A nanobody against a DUF5655 domain: substitutions at a helix-and-loop site

The target is a DUF5655 domain-containing protein from Xanthomonas campestris, and the binder is a nanobody, a single antibody domain that meets its target mainly through three loops, CDR1, CDR2 and CDR3. Residues in both chains are numbered sequentially along the sequences shown.

Target: MLLRSHRVFADVIVMRDAVRLAIHLHRAANPALFIKHVSDGTRFTVVAKLRSVDELEAMRPFLVEAYEQSLA

Starting nanobody: QVQLVESGGGLVQPRGSLRLSCAASGFTSSIKLMSWYRQAPGKEREMVSTIFTGSGNASYSDSVKGRFTISRDNAKNTVYLHMNSLKPEDTAVYYCNAGGMPNGPWGQGTQVTVSS

Predicted structure:
């Protein structure tokens, strides 16, 4: 499932026992929090694998940042 | 507001152990994630360990895996970093962060020095 404003800022994949969340940022983020960190030099995709609602809630500040950047 | 205070730093011999504490106060119910970072002289601040305060699920940088353990006591609003098998390259100021965001909140830092 793609989350979008003017452009895609996140992607959600529901798995059997987890949610895989990819977030598109303009900066690098915590490399141990995110299992994957992909960059083209100006954009960064950080990927987390989350196993509870509380872990998903912890991602809110990253999602807000990505959403706000996607409005530009 | 959330305030973070680190403690437990000091001088320790190689292969020694140390426990750092990060006590949180203020609107602590909003804290879903706590991290330890460290900064050695002349180097960039780097992530050491992160814990989800709800699930207790933890992650570590490759440089500390198997040697450091992060844990939490939600009743005390405190996270710990248990450091074992310490090496001179672990010498740094250790900082606590809530939420995983670069703009904070951050603690003041606690110095860990591993003698050579």
């Amino acid at each position: 499932m793609l989350l979008r404003s003017h452009r895609v800022f996140a992607d959600v994949i529901v798995m059997r026992d987890a949610v895989r969340l990819a977030i598109h940022l303009h900066r690098a983020a915590n490399p141990a929090l995110f299992i994957k960190h992909v960059s083209d030099g100006t954009r960064f995709t950080v990927v987390a694998k989350l196993r509870s609602v509380d872990e998903l809630e912890a991602m809110r500040p990253f999602l807000v940042e990505a959403y706000e950047q996607s409005l530009a | 507001q959330v305030q973070l205070v680190e403690s437990g730093g000091g001088l320790v011999q190689p292969r020694g152990s140390l426990r750092l504490s990060c006590a949180a106060s203020g609107f602590t119910s909003s804290i879903k994630l706590m991290s330890w970072y460290r900064q050695a002289p002349g180097k960039e601040r780097e992530m050491v360990s992160t814990i989800f305060t709800g699930s207790g699920n933890a992650s570590y940088s490759d440089s500390v895996k198997g040697r450091f353990t992060i844990s939490r006591d939600n009743a005390k609003n405190t996270v710990y970093l248990h450091m074992n098998s310490l090496k001179p390259e672990d010498t740094a100021v250790y900082y606590c962060n809530a939420g995983g965001m670069p703009n904070g909140p951050w603690g003041q830092g606690t110095q860990v020095t591993v003698s050579s």

All the structures here are modelled, and every verdict on binding comes from a computed score of the interface, not from a measurement.

In the starting model, the nanobody sits against a target surface made of helix residues from E55 to E65 and loop residues between R27 and L33. CDR2 supplies much of the contact. Its F52 lies against the target's L33, E55, A58 and M59; S55 and N57 hydrogen-bond to E55; T50 hydrogen-bonds to N30; and S59 meets A32. From CDR1, K32 and L33 rest on A58, and the binder's L33 also touches the target's L33. Framework residue M47 covers N30 and A32. In CDR3, M101 lies on P61, F62 and E65, while P102 covers R27. This design is the first template. Each step changes the current template, which is replaced only when a variant is predicted to bind better.

The first step is F52L, in CDR2. The phenylalanine it removes touches the target's L33, E55, A58 and M59. With F52L in place, predicted binding to the target is far weaker than for the template, which is kept. The model no longer places the binder dependably, so no new contacts can be read. Leucine is also hydrophobic, but it is smaller and has no aromatic ring, which probably leaves this largely greasy patch less well covered.

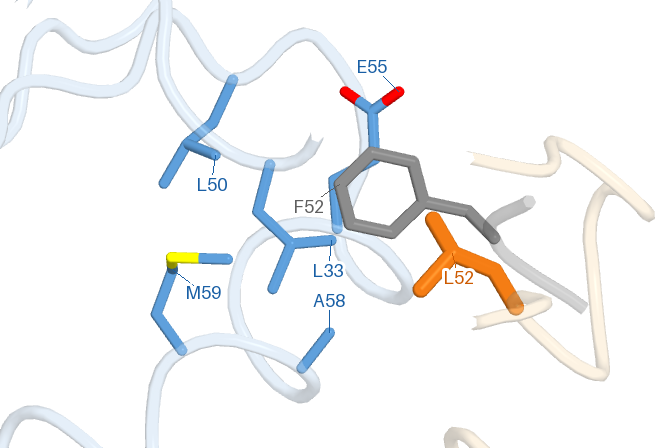
Close-up of F52L, with the old side chain in gray, the new one in orange and target residues L33, L50, E55, A58 and M59 in blue. Throughout, dashed lines are the polar contacts of just the one model drawn; a bond that most other predictions lack is treated as absent in the text.

The second step is G100A, in CDR3. G100 has no side chain beyond hydrogen and only grazes the target's F62. The binder bearing G100A is predicted to stick to the target worse than the template, so the glycine stays. The new methyl group rests on F62, but neighboring M101 loses its packing on P61 and F62, while its backbone gains a hydrogen bond to R27. The small gain probably does not repay the displaced methionine.

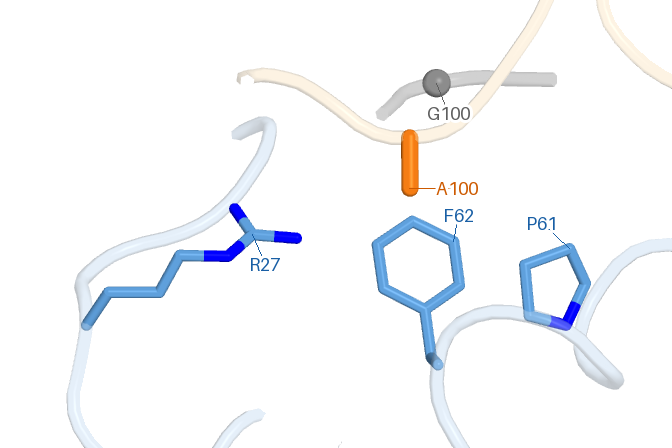
Close-up of G100A beside target residues R27, P61 and F62.

Next comes M101N, also in CDR3, where the methionine lies on the target's P61, F62 and E65. Should M101N be made, recognition of the target is predicted to deteriorate badly, and the template is unchanged. No dependable placement of the binder remains. A likely reason is that asparagine's polar amide is a poor partner for the hydrophobic P61 and F62.

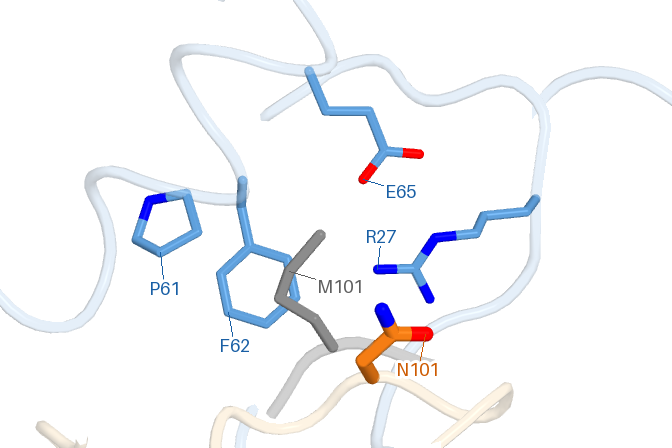
Close-up of M101N, with target residues R27, P61, F62 and E65.

The fourth step returns to CDR2 with N57R. N57 makes one hydrogen bond, to the target's E55. The N57R variant is scored, and the computed verdict is beneficial; it becomes the new template. R57 forms a salt bridge with E55, hydrogen-bonds to the backbone of K49 and packs along R51. Its positive charge lies close to that of R51, a probable cost, but the opposite charge on E55 seems to outweigh it.

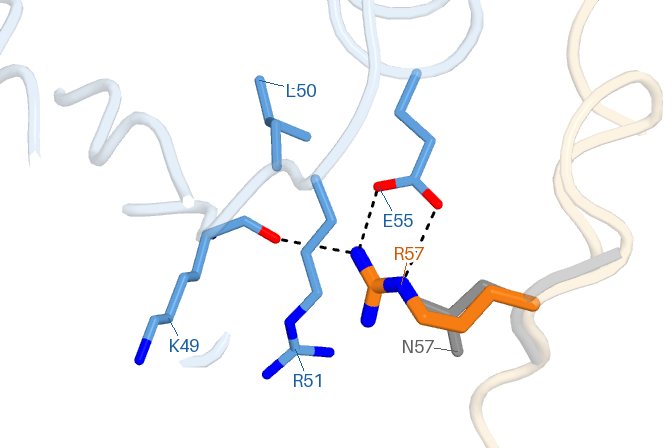
Close-up of N57R, with target residues K49, L50, R51 and E55.

On this template, F52R puts a long, charged side chain where F52 covers the target's L33, E55, A58 and M59. With F52R, the binder may well bind the target much less avidly, by prediction, and the substitution is dropped. The predicted complex loses its definition. Arginine might have been expected to pair with E55, but its charge probably sits badly among L33, A58 and M59.

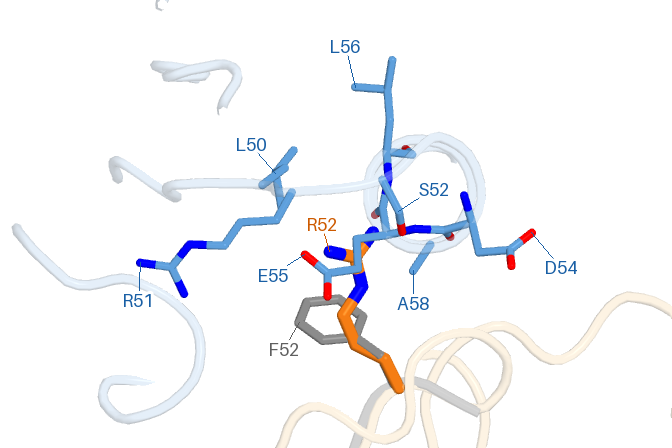
Close-up of F52R, the variant laid onto the earlier design's pose, with target residues L50, R51, S52, D54, E55, L56 and A58.

The sixth step, R57D, reverses the charge at position 57, where the arginine bridges to the target's E55, bonds to the backbone of K49 and packs on R51. With R57D in place, binding to the target is predicted to be far weaker than for the template, and R57 remains. The model offers no reliable arrangement of the two chains. Aspartate cannot form the salt bridge and would bring a second negative charge toward E55, which likely repels it.

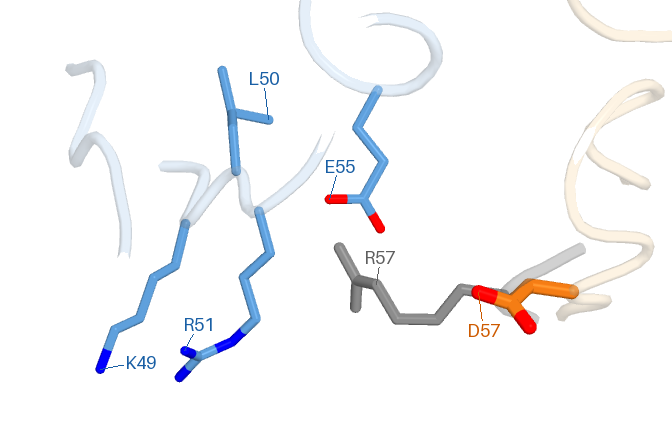
Close-up of R57D, with target residues K49, L50, R51 and E55.

K32L turns to CDR1. K32 packs on the target's A58, and the substitution trades its charge for a purely hydrophobic side chain. The binder bearing K32L is predicted to stick to the target about as well as the template, so the lysine is kept. L32 still covers A58 and also touches E57, while the backbone of the binder's S55 gains a hydrogen bond to D54. Retained packing on A58 may be why so little changes.

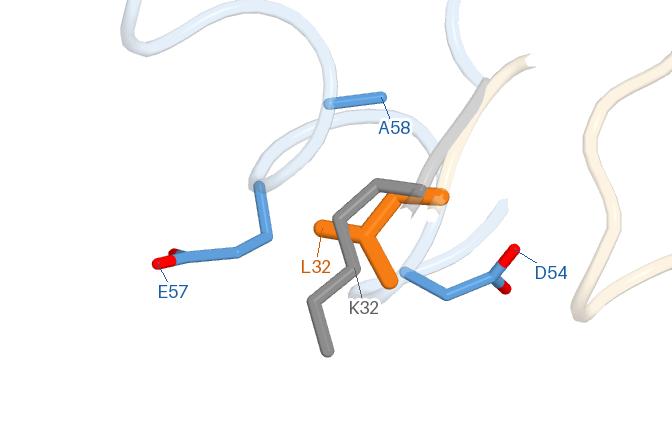
Close-up of K32L, with target residues D54, E57 and A58.

In S59F, near the end of CDR2, a small polar residue gives way to a large aromatic one. S59 packs on the target's A32 and hydrogen-bonds to its backbone. Should S59F be made, recognition of the target is predicted to improve by a large margin, and the variant becomes the template. F59 gives up the hydrogen bond but covers both A32 and the target's L33, and the binder's own L33 now packs on F62. The broader hydrophobic contact probably more than compensates for the lost bond.

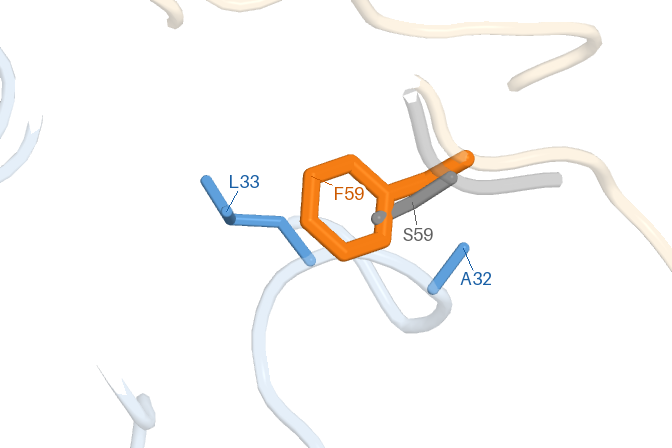
Close-up of S59F, with target residues A32 and L33.

The template now carries both R57 and F59. R57Y tests an aromatic ring in place of the arginine that reaches the target's E55, K49 and R51. The R57Y variant is scored, and the predicted verdict is detrimental; R57 stays. Y57 still packs on R51 but loses both the salt bridge with E55 and the hydrogen bond to the backbone of K49. Without a positive charge, tyrosine has no way to replace that salt bridge.

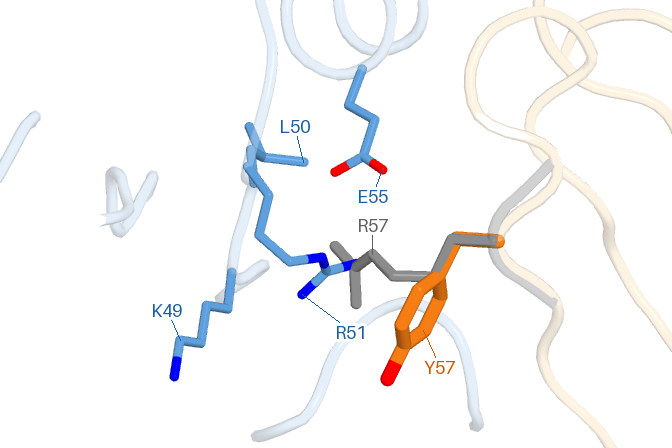
Close-up of R57Y, with target residues K49, L50, R51 and E55.

G99E adds a long acidic side chain to CDR3, at a glycine that only skims the target's P61 and F62. With G99E, the binder may well bind the target less avidly, according to the prediction, and the template stands. E99 hydrogen-bonds to N30, but M101 loses its packing on P61 and P102 loses its packing on R27. One new polar contact seems a poor exchange for two established ones.

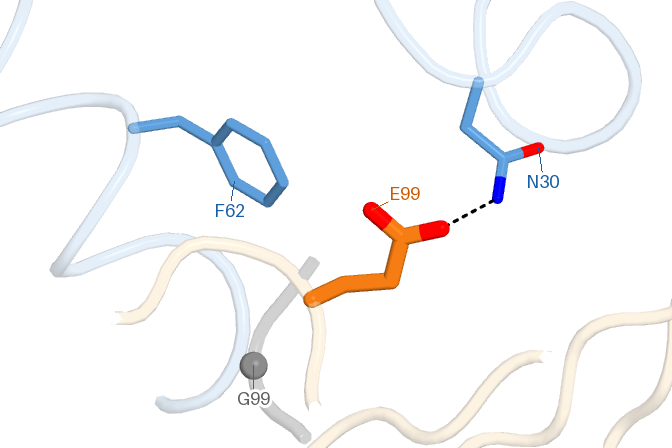
Close-up of G99E, with target residues N30 and F62.

F59I keeps position 59 hydrophobic but removes the ring that lies on the target's A32 and L33. With F59I in place, predicted binding to the target is far weaker than for the template, and F59 is retained. I59 touches the same two residues, though the binder's L33 no longer packs on F62. Isoleucine's smaller, non-aromatic side chain may cover the patch less fully, but the contacts alone do not account for so large a drop.

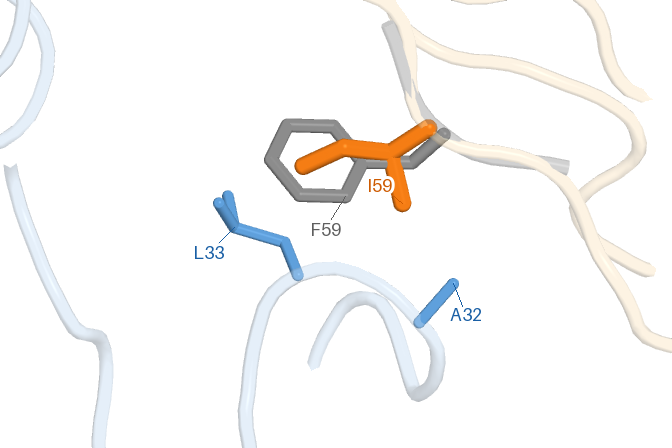
Close-up of F59I, with target residues A32 and L33.

F52N places a small polar side chain at the position where F52 covers the target's L33, E55, A58 and M59. The binder bearing F52N is predicted to stick to the target far worse than the template, which does not change. N52 hydrogen-bonds to E55, but the whole binder shifts: K32 loses its salt bridge with E57 and its packing on A58, and the binder's L33 leaves F62 for E55. New contacts from K32 to D54 and from Y37 to the backbone of N30 do not make up the difference. Asparagine probably cannot replace the hydrophobic cover that phenylalanine gives.

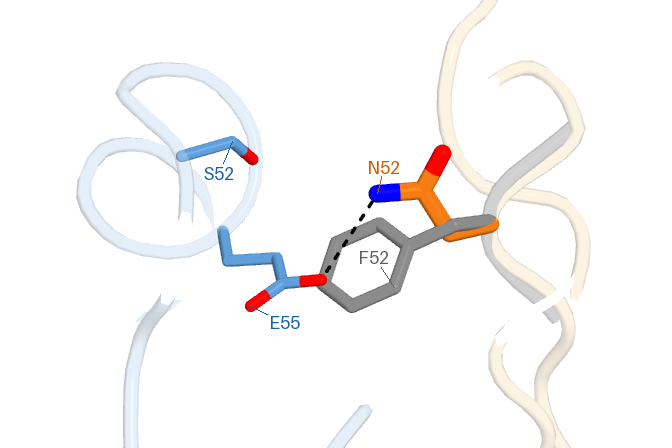
Close-up of F52N, the old binder laid onto the new pose, with target residues S52 and E55.

M101L exchanges one flexible hydrophobic side chain for another. In the current template, M101 packs on the target's P61. Should M101L be made, recognition of the target is predicted to continue essentially unaltered, and the methionine is kept. L101 packs on P61 as well, which fits the idea that this spot asks for a hydrophobic residue and not for methionine in particular.

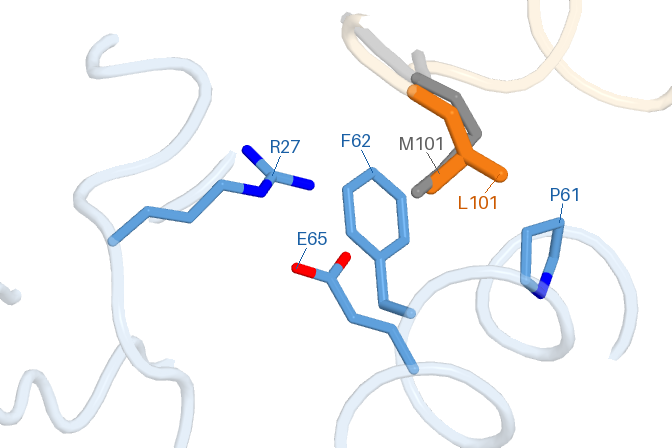
Close-up of M101L, with target residues R27, P61, F62 and E65.

G54A adds a single methyl group in CDR2, where G54 lies near the target's D54 with hardly any contact. The G54A variant is scored, and the predicted verdict is inconsequential; the template keeps its glycine. A54 packs on D54, while K32 loses its salt bridge with E57. The gain and the loss may roughly cancel.

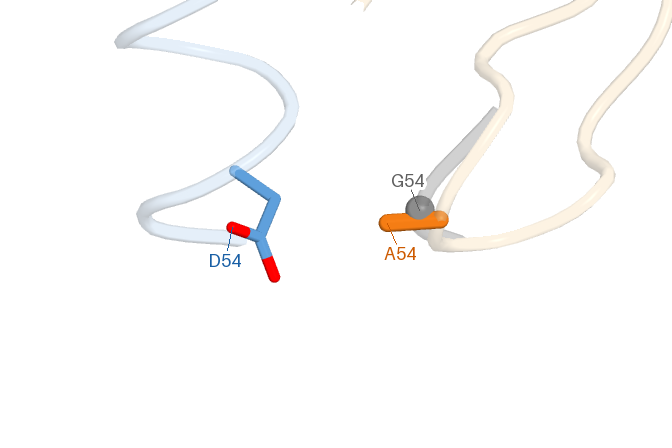
Close-up of G54A, with target residue D54.

M101Y tries a bulky aromatic residue where M101 packs on the target's P61. With M101Y, the binder may well bind the target less avidly, the model suggests, and M101 stays. The packing on P61 disappears, and the backbone of Y101 hydrogen-bonds to R27 instead. Tyrosine's larger, rigid ring probably fits less well here than a flexible side chain.

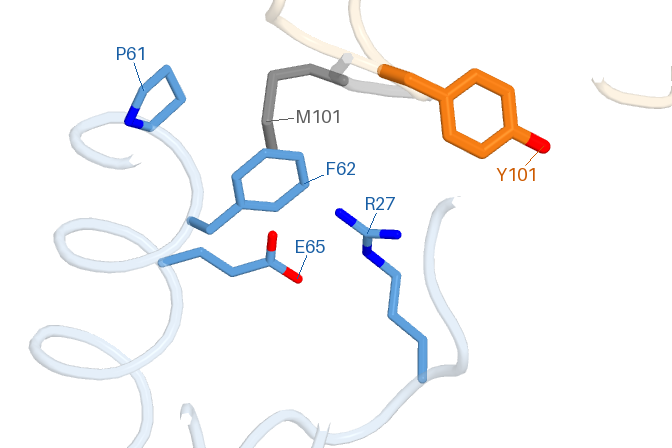
Close-up of M101Y, with target residues R27, P61, F62 and E65.

G100A is then tried again, this time alongside R57 and F59. G100 makes only slight contact with the target's R27 and F62. With G100A in place, binding to the target is predicted to be weaker than for the template, which therefore remains. A100 packs on P61 and F62, but M101 again loses its hold on P61. As before, the added methyl group seems to gain its contact at the methionine's expense.

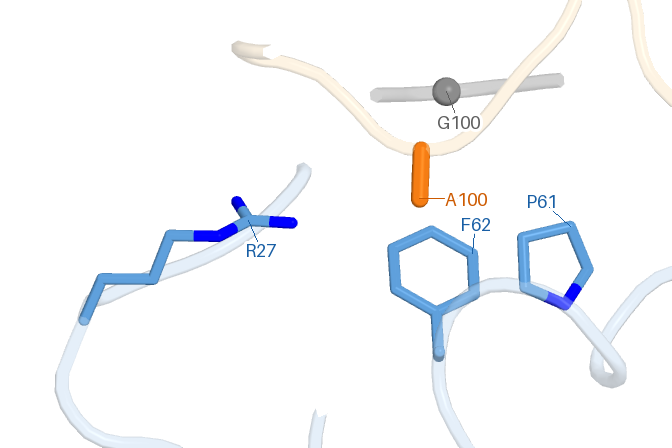
Close-up of G100A in the later template, with target residues R27, P61 and F62.

The best design overall is thus the starting nanobody with N57R and S59F, and it is predicted to bind far better than the starting design.

Best design: QVQLVESGGGLVQPRGSLRLSCAASGFTSSIKLMSWYRQAPGKEREMVSTIFTGSGRAFYSDSVKGRFTISRDNAKNTVYLHMNSLKPEDTAVYYCNAGGMPNGPWGQGTQVTVSS

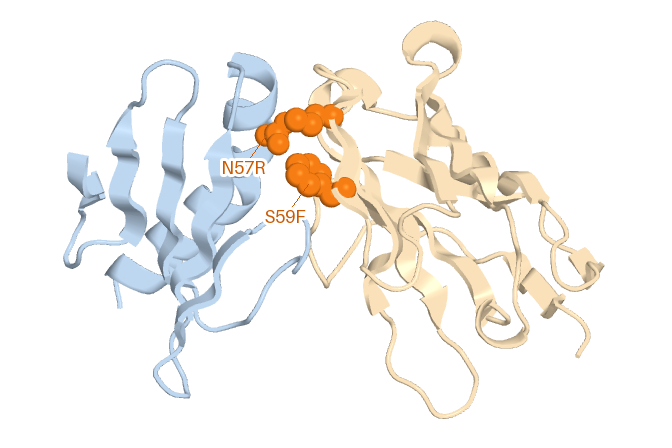
The whole final complex, with the target in pale blue, the binder in pale orange and the side chains that differ from the start, R57 and F59, as orange spheres.

What the predictions favor at this site is a broad hydrophobic contact with a well-placed positive charge beside it. Position 52 carries much of the interface and calls for phenylalanine, since leucine, arginine and asparagine all fare far worse. Position 59 also favors phenylalanine, over the target's A32 and L33; serine and isoleucine both fall well short of it. Position 57 suits arginine, which can pair with E55. Asparagine and tyrosine are weaker there, and the acidic aspartate is to be avoided. Position 101 wants a flexible hydrophobic side chain against P61: methionine and leucine score alike, tyrosine is worse, and asparagine, tried only in the starting design, is far worse. Glycine is best left at position 100, where alanine disappoints in both templates, and at position 99, where glutamate, the only alternative tried, costs neighboring contacts. Positions 32 and 54 are more tolerant, accepting leucine and alanine respectively with little change. The binder's L33, M47, T50, S55 and P102 also touch the target, but none was varied, so their importance remains open.